# Minibinder variants against ArsD

The target is the arsenical resistance operon trans-acting repressor ArsD from Lactobacillales.

Target sequence: MKLELFEPAMCCETGICGPSFDRELIVIANIMQQLKDHPDIEVGRYNLAQNTQAFVENQTAIQLIHKEGKKVLPITIVDGQVVKTGAYPSPEEFTSYTKVDFSQIDHEHLMSE

Starting binder sequence: GRQALREVRIMKKVSRFLKREILKDIRRSQRKHKREYKQLIKENKDKKDRKELKREMRDNSEMFDREIRDNKAFHKRRSKELEREEREAIAAIN

Predicted structure:
């Protein structure tokens, strides 16, 4: 299966490159990294600033941006079908799309208090 | 054909929009990170930690500068490509 994530412009995808942590991006980065370890799952993660070529080559993403503007980002595409716009999928939604269990990732990333 | 011309013109509109919004967002993020680093440095009493934070702030700012340059170069090239594709699409109709 193939999952593609088209994201708003950002210089750091990990959530830890700036002076403070971006908790949502940390969760997303961990999920996307785990998916790369599954040979049956093809993943792409593209943001407007660092991966602009991938955006302009994807007709679905370009047409959504043309129609809806920047607010449509992030866009999640699974096997060529748009499954979510305007927000990142939750770990539960990623689990549904990929059949890889991400329920534990929420507990692990809420532990640093 | 006419379909190809319509698609190129859509791509030109999106490309101009993306260039503006990407550069605006990168610069906004750069200013935000710089402010956050300055506040952390101001609050930190350990001279060794302040020196490291200043290094991190410089590295962060240079990363944003590089992204600005790379995006400007990409969009300049993309604009030239789309202008050429439009001319070719027009010629194919006529």

All structures here are computed, and the changes in binding are predictions that no experiment has checked.

1. F17->L and I22->L alter helix 1 of the starting design, the initial parent. Binder F17 rests against target I65 and G69, and binder I22 against target L48 and A49. Predicted affinity decreases, so the parent stays. The variant cannot be placed reliably on the target, which leaves no contacts to explain the loss or to separate the two substitutions.

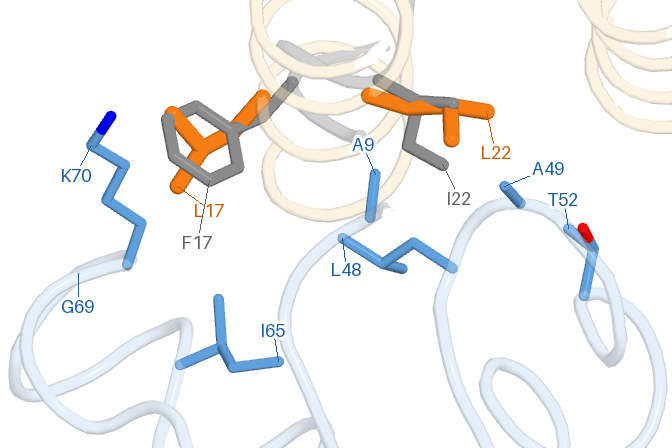
F17->L and I22->L near target L48, A49, I65 and G69, with old side chains gray, new ones orange and target residues blue. Only one of the repeated predictions is pictured each time, with dashes for its possible hydrogen bonds; a bond that most other predictions lack is treated as absent in the text.

2. I26->L in helix 1 comes with E67->V in helix 2. Both original residues touch target A49, and binder E67 also meets target C11 and hydrogen-bonds to target Q50. Predicted affinity increases greatly, and this variant becomes the parent. Binder L26 keeps the A49 contact, while V67 only grazes the glutamate's former partners. Elsewhere, binder L18 reaches target I65, binder H33 meets target G18, and binder N60 hydrogen-bonds to the backbone of target C17. The pair may let both helices seat better, though neither substitution can be credited alone.

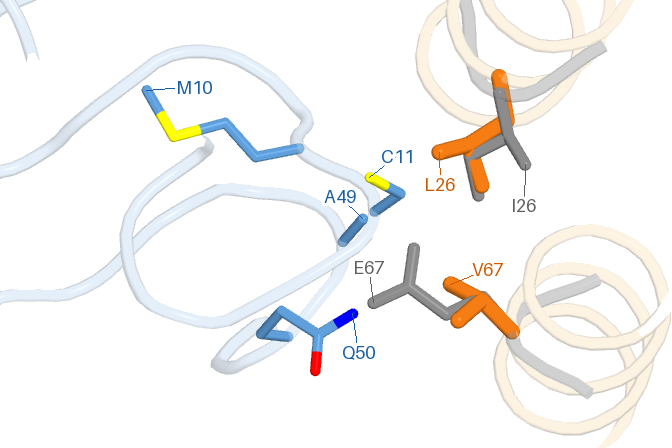
I26->L and E67->V beside target M10, C11, A49 and Q50.

3. L18->K and L26->K put lysines on helix 1, where binder L18 contacts target L48 and I65 and binder L26 contacts target A49. The pair is expected to reduce affinity sharply and is dropped. No dependable bound structure emerges. A likely reason is the cost of stripping water from charged groups to press them against nonpolar target side chains.

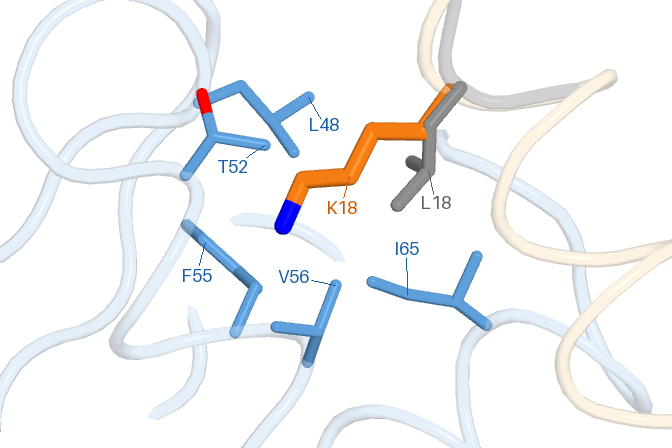
L18->K, overlaid on the parent's pose, with target L48, F55, V56 and I65.

4. L18->G removes the binder side chain that meets target L48 and I65, and F74->S replaces the helix 2 ring lying on target T52 and Q53. Predicted affinity decreases steeply, and the parent is retained. The binding arrangement is uncertain, so any explanation rests on general chemistry: both substitutions remove nonpolar surface, and glycine also tends to destabilize a helix.

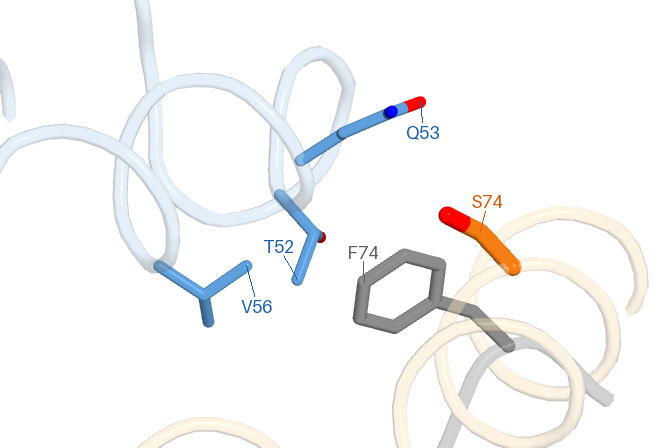
F74->S next to target T52, Q53 and V56.

5. I22->T and F64->H make a position on each helix more polar. In the parent, I22 touches target L48 and A49, and F64 touches target C11. The variant is expected to enhance affinity, and both substitutions carry forward. Binder T22 now contacts target A9 and A49, while H64 stays on C11. Binder L26 extends to target A9 and M10, and binder V67 settles against C11, although some contacts elsewhere lapse, including binder H33 with target G18. The smaller threonine may allow a closer fit to the target's A9 to C11 loop, but its effect is not separated from the histidine's.

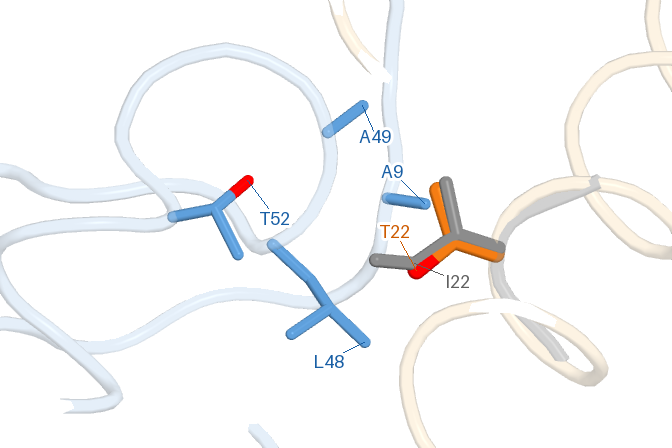
I22->T among target A9, L48, A49 and T52.

6. F17->I and F74->T exchange aromatic rings for beta-branched side chains. The first ring covers target I65 and G69, and the second covers target T52 and Q53. A large decrease in predicted affinity leaves the parent in place. Binder I17 has no persistent partner, whereas T74 still touches T52 and Q53, and binder H75 joins it on T52. Lost aromatic surface is a plausible cause, since threonine can touch the same residues while covering less of them, but this variant alone cannot say which ring matters.

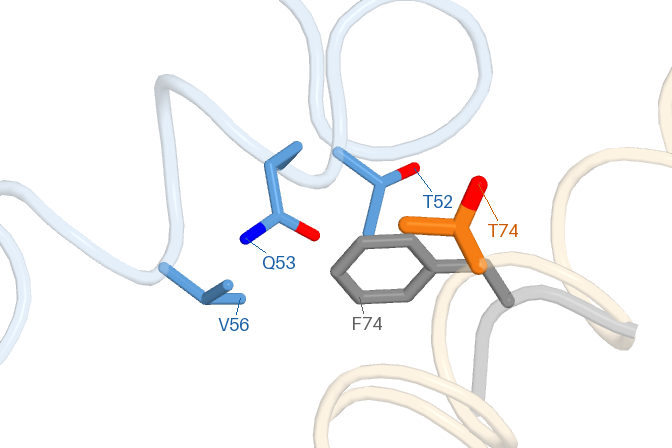
F74->T with target T52, Q53 and V56.

7. E21->K reverses the charge of a binder residue salt-bridged to target K70, and F74->V shortens the side chain on target T52 and Q53. Predicted affinity decreases greatly, and neither is kept. Both new residues touch the same partners as before, but the salt bridge is gone, as is the one from binder D25 to K70. Placing lysine against lysine probably hurts, and the missing ring at position 74 may add to the loss.

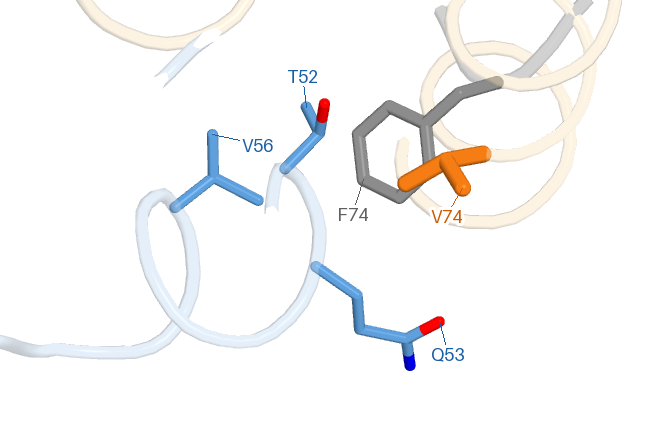
F74->V facing target T52, Q53 and V56.

8. F17->S and L26->A shrink two helix 1 side chains, the first in contact with target I65 and G69 and the second with target A9, M10 and A49. Together they are expected to reduce affinity substantially, so the parent stands. Neither new residue holds a stable contact, and binder V67 loses target A49 and Q50. Alanine may be too short to span the two target loops as leucine does, though the serine could also contribute.

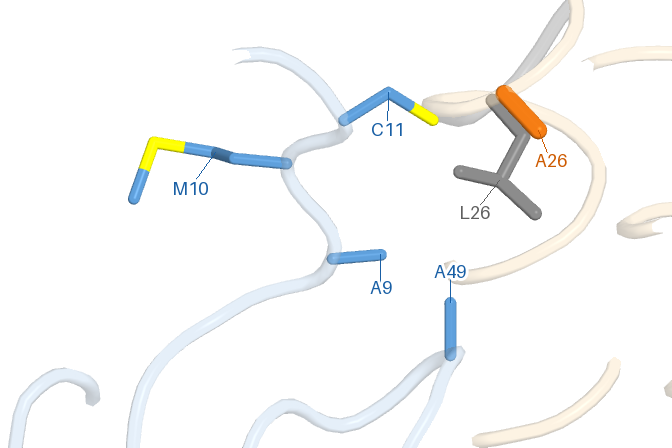
L26->A near target A9, M10, C11 and A49.

9. F17->V is paired with H33->E, farther along helix 1. Binder F17 lies on target I65 and G69, and binder H33 on target P19. Predicted affinity is essentially unchanged, and the parent is kept. Binder E33 still meets P19, but V17 makes no lasting contact. Nearby, binder I10, M11 and L18 lose some packing, while binder Y37 gains target G18 and binder M63 gains target C17. The ring at position 17 appears dispensable here, unless these gains mask its loss.

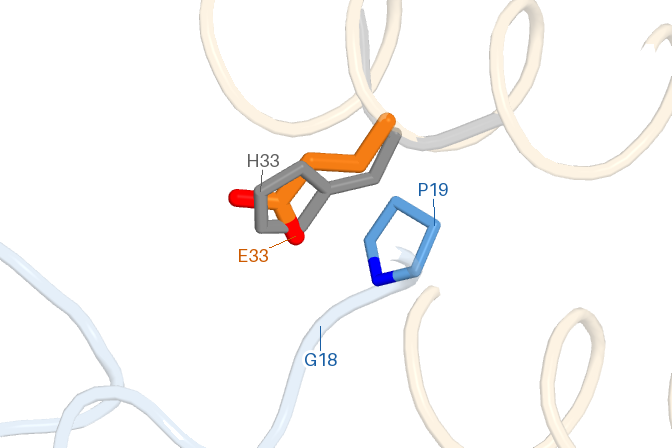
H33->E beside target G18 and P19.

10. F17->I and H33->N again replace the binder residues on target I65 and G69 and on target P19, respectively. The variant is about level with the parent in predicted affinity and is not adopted. Binder N33 keeps P19, I17 finds no consistent partner, and binder E36 gains a hydrogen bond to target S20. Because F17->I also occurs in variant 6, F74->T is the likelier cause of that large loss, provided H33->N is not compensating here.

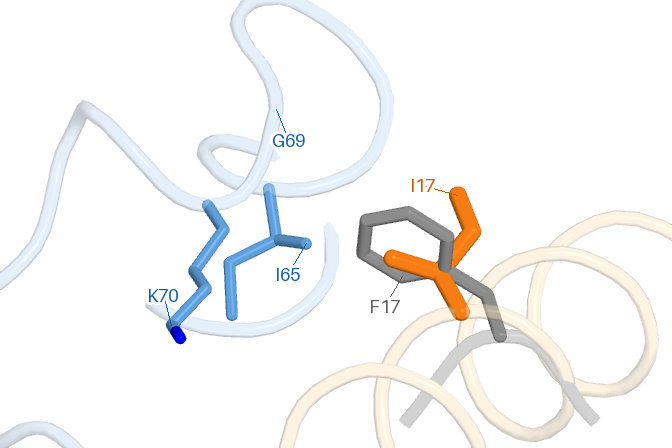
F17->I near target I65, G69 and K70.

11. D25->Y replaces a helix 1 aspartate salt-bridged to target K70, and Y37->K replaces a tyrosine resting on target P19. Predicted affinity decreases sharply, and the variant is set aside. Binder Y25 lies against target A9 and M10 instead, and K37 has no regular contact. Binder E21 also stops packing against K70, and binder T22 leaves A9. The bulky new ring may disturb its neighbors, or the lost packing on P19 may be the greater cost.

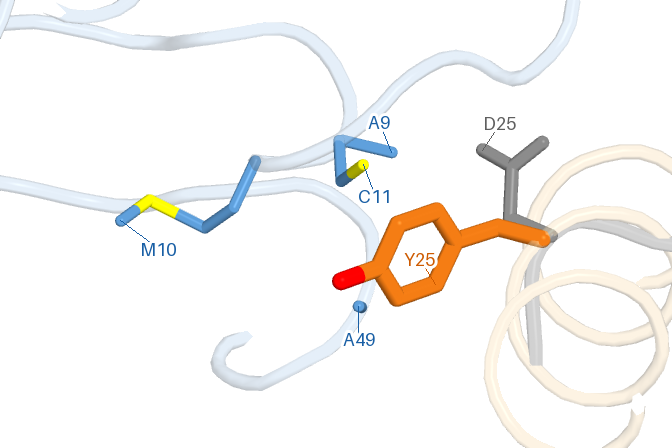
D25->Y with target A9, M10, C11 and A49, the parent overlaid on the variant's pose.

12. D25->Q and V67->N introduce neutral amides. Binder D25 pairs with target K70, and binder V67 sits against target C11, A49 and Q50. Little change in affinity is expected, and the parent remains. Binder Q25 hydrogen-bonds to the backbone of target A9, and binder N67 to that of C11, while binder L26 loses target A9 and M10. The new bonds may offset the lost interactions, which suggests that the D25 salt bridge is replaceable.

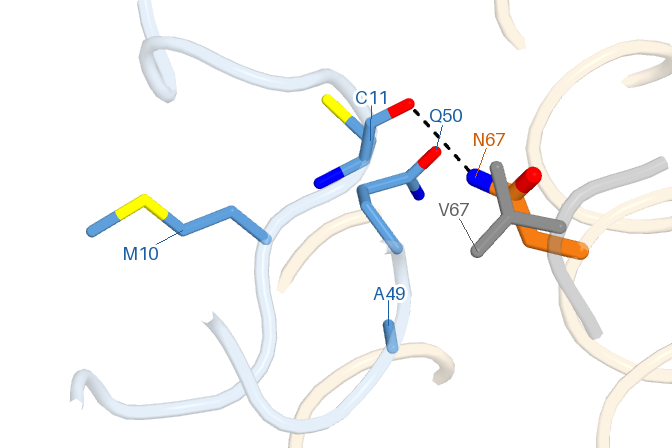
V67->N among target M10, C11, A49 and Q50.

13. T22->W and R78->F add aromatic side chains where binder T22 touches target A9 and A49 and binder R78, on helix 2, touches target V56. Predicted affinity decreases, so neither carries forward. Binder F78 keeps V56, but W22, despite its size, only brushes target A9 and L48. The backbone hydrogen bond made by binder N71 shifts from target A49 to L48. Position 22 may suit a small residue, though losing the arginine could matter too.

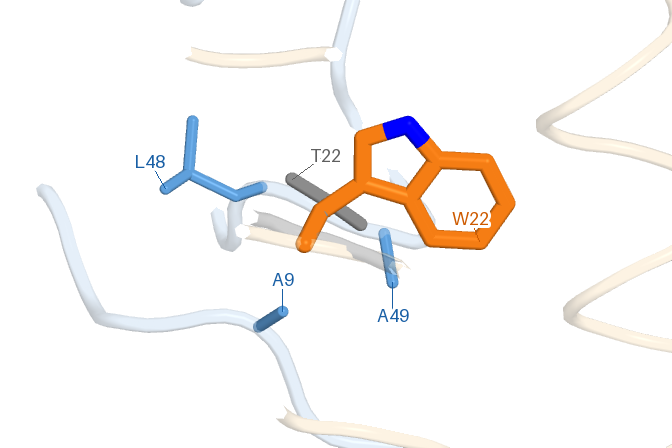
T22->W next to target A9, L48 and A49.

14. L18->V shortens the binder residue on target L48 and I65, while V67->Y enlarges the one on target C11, A49 and Q50. This combination is expected to reduce affinity greatly and is discarded. Binder V18 reaches only L48. Binder Y67 contacts C11 and hydrogen-bonds to Q50, but binder L26 loses target M10 and binder N71 loses its bond to the A49 backbone. Tyrosine may be too bulky for this site, with the shorter reach at position 18 a possible added cost.

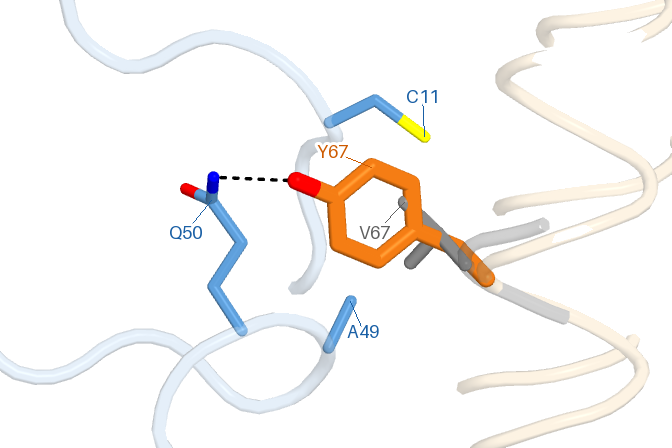
V67->Y beside target C11, A49 and Q50.

15. N60->W and N71->Y replace two helix 2 asparagines. Binder N60 hydrogen-bonds to the backbone of target C17, and binder N71 to target T52 and the backbone of target A49. The result is a decrease in predicted affinity, and the parent holds. Binder W60 leans on target G18, and Y71 on A49 and T52, without the original hydrogen bonds. Binder V67 also loses target A49 and Q50. The added bulk apparently does not make up for these losses.

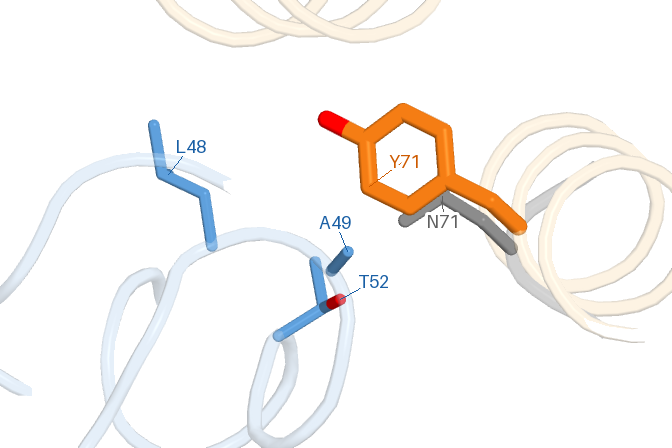
N71->Y with target L48, A49 and T52.

16. L18->I and V67->T roughly preserve side-chain size. The parent's leucine contacts target L48 and I65, and its valine contacts target C11, A49 and Q50. Predicted affinity stays about the same, and the parent is unchanged. Binder I18 touches only L48, while T67 keeps C11 and hydrogen-bonds to Q50. As in variant 14, the I65 contact and the bond from binder N71 to A49 disappear, so that variant's large loss more likely reflects tyrosine's bulk or valine's smaller volume.

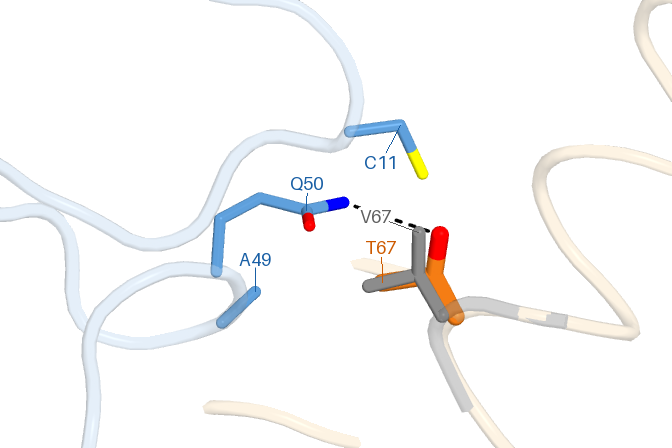
V67->T near target C11, A49 and Q50.

17. F17->Y adds a hydroxyl to the binder ring on target I65 and G69, and L18->M puts a longer, unbranched chain where leucine meets target L48 and I65. Predicted affinity increases, and both substitutions are kept. Binder Y17 retains the ring's contacts, adds target K70 and hydrogen-bonds to its backbone. Binder M18 keeps L48 and I65 and also reaches target I62. Either or both may help by extending the interface while preserving the existing packing.

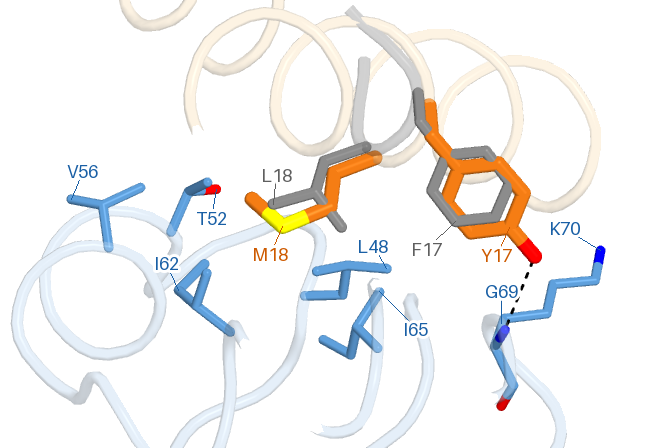
F17->Y and L18->M among target L48, I62, I65, G69 and K70.

Variant 17 is the best design overall, with a predicted affinity far above that of the start. It carries F17->Y, L18->M, I22->T, I26->L, F64->H and E67->V.

Final binder sequence: GRQALREVRIMKKVSRYMKRETLKDLRRSQRKHKREYKQLIKENKDKKDRKELKREMRDNSEMHDRVIRDNKAFHKRRSKELEREEREAIAAIN

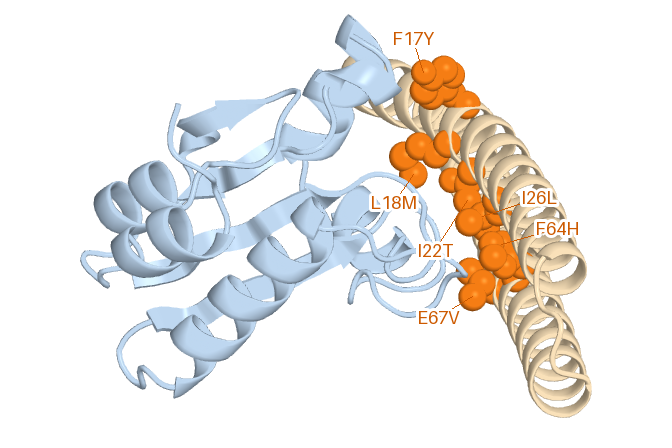
The whole final complex, with the target pale blue, the binder pale orange and side chains that differ from the start shown as orange spheres.

Because substitutions come in pairs, the preferences of single positions are inferences. On binder helix 1, the predictions favor a long nonpolar residue such as methionine at 18, against target L48, I62 and I65, and leucine at 26, across target A9, M10 and A49. They also favor a small residue such as threonine at 22 and an acid at 21 facing target K70. Position 17 can do without a ring, but tyrosine there offers a hydrogen bond to the target backbone.

On binder helix 2, the predictions favor phenylalanine at 74 over target T52 and Q53, and hydrogen-bonding asparagines at 60 and 71. Position 67 suits a compact residue, whether valine, threonine or asparagine, and histidine fits at 64, both beside target C11.

Binder positions 25 and 33 tolerate some polar replacements, while the nonpolar contacts from 10, 11 and 14 to target I62 and H66 remain unprobed. The changes to avoid, as they accompany lower predicted affinity, are lysine at 18, 21, 26 or 37, much smaller side chains at 18, 26 or 74, and large aromatics at 22, 25, 60, 67 or 71.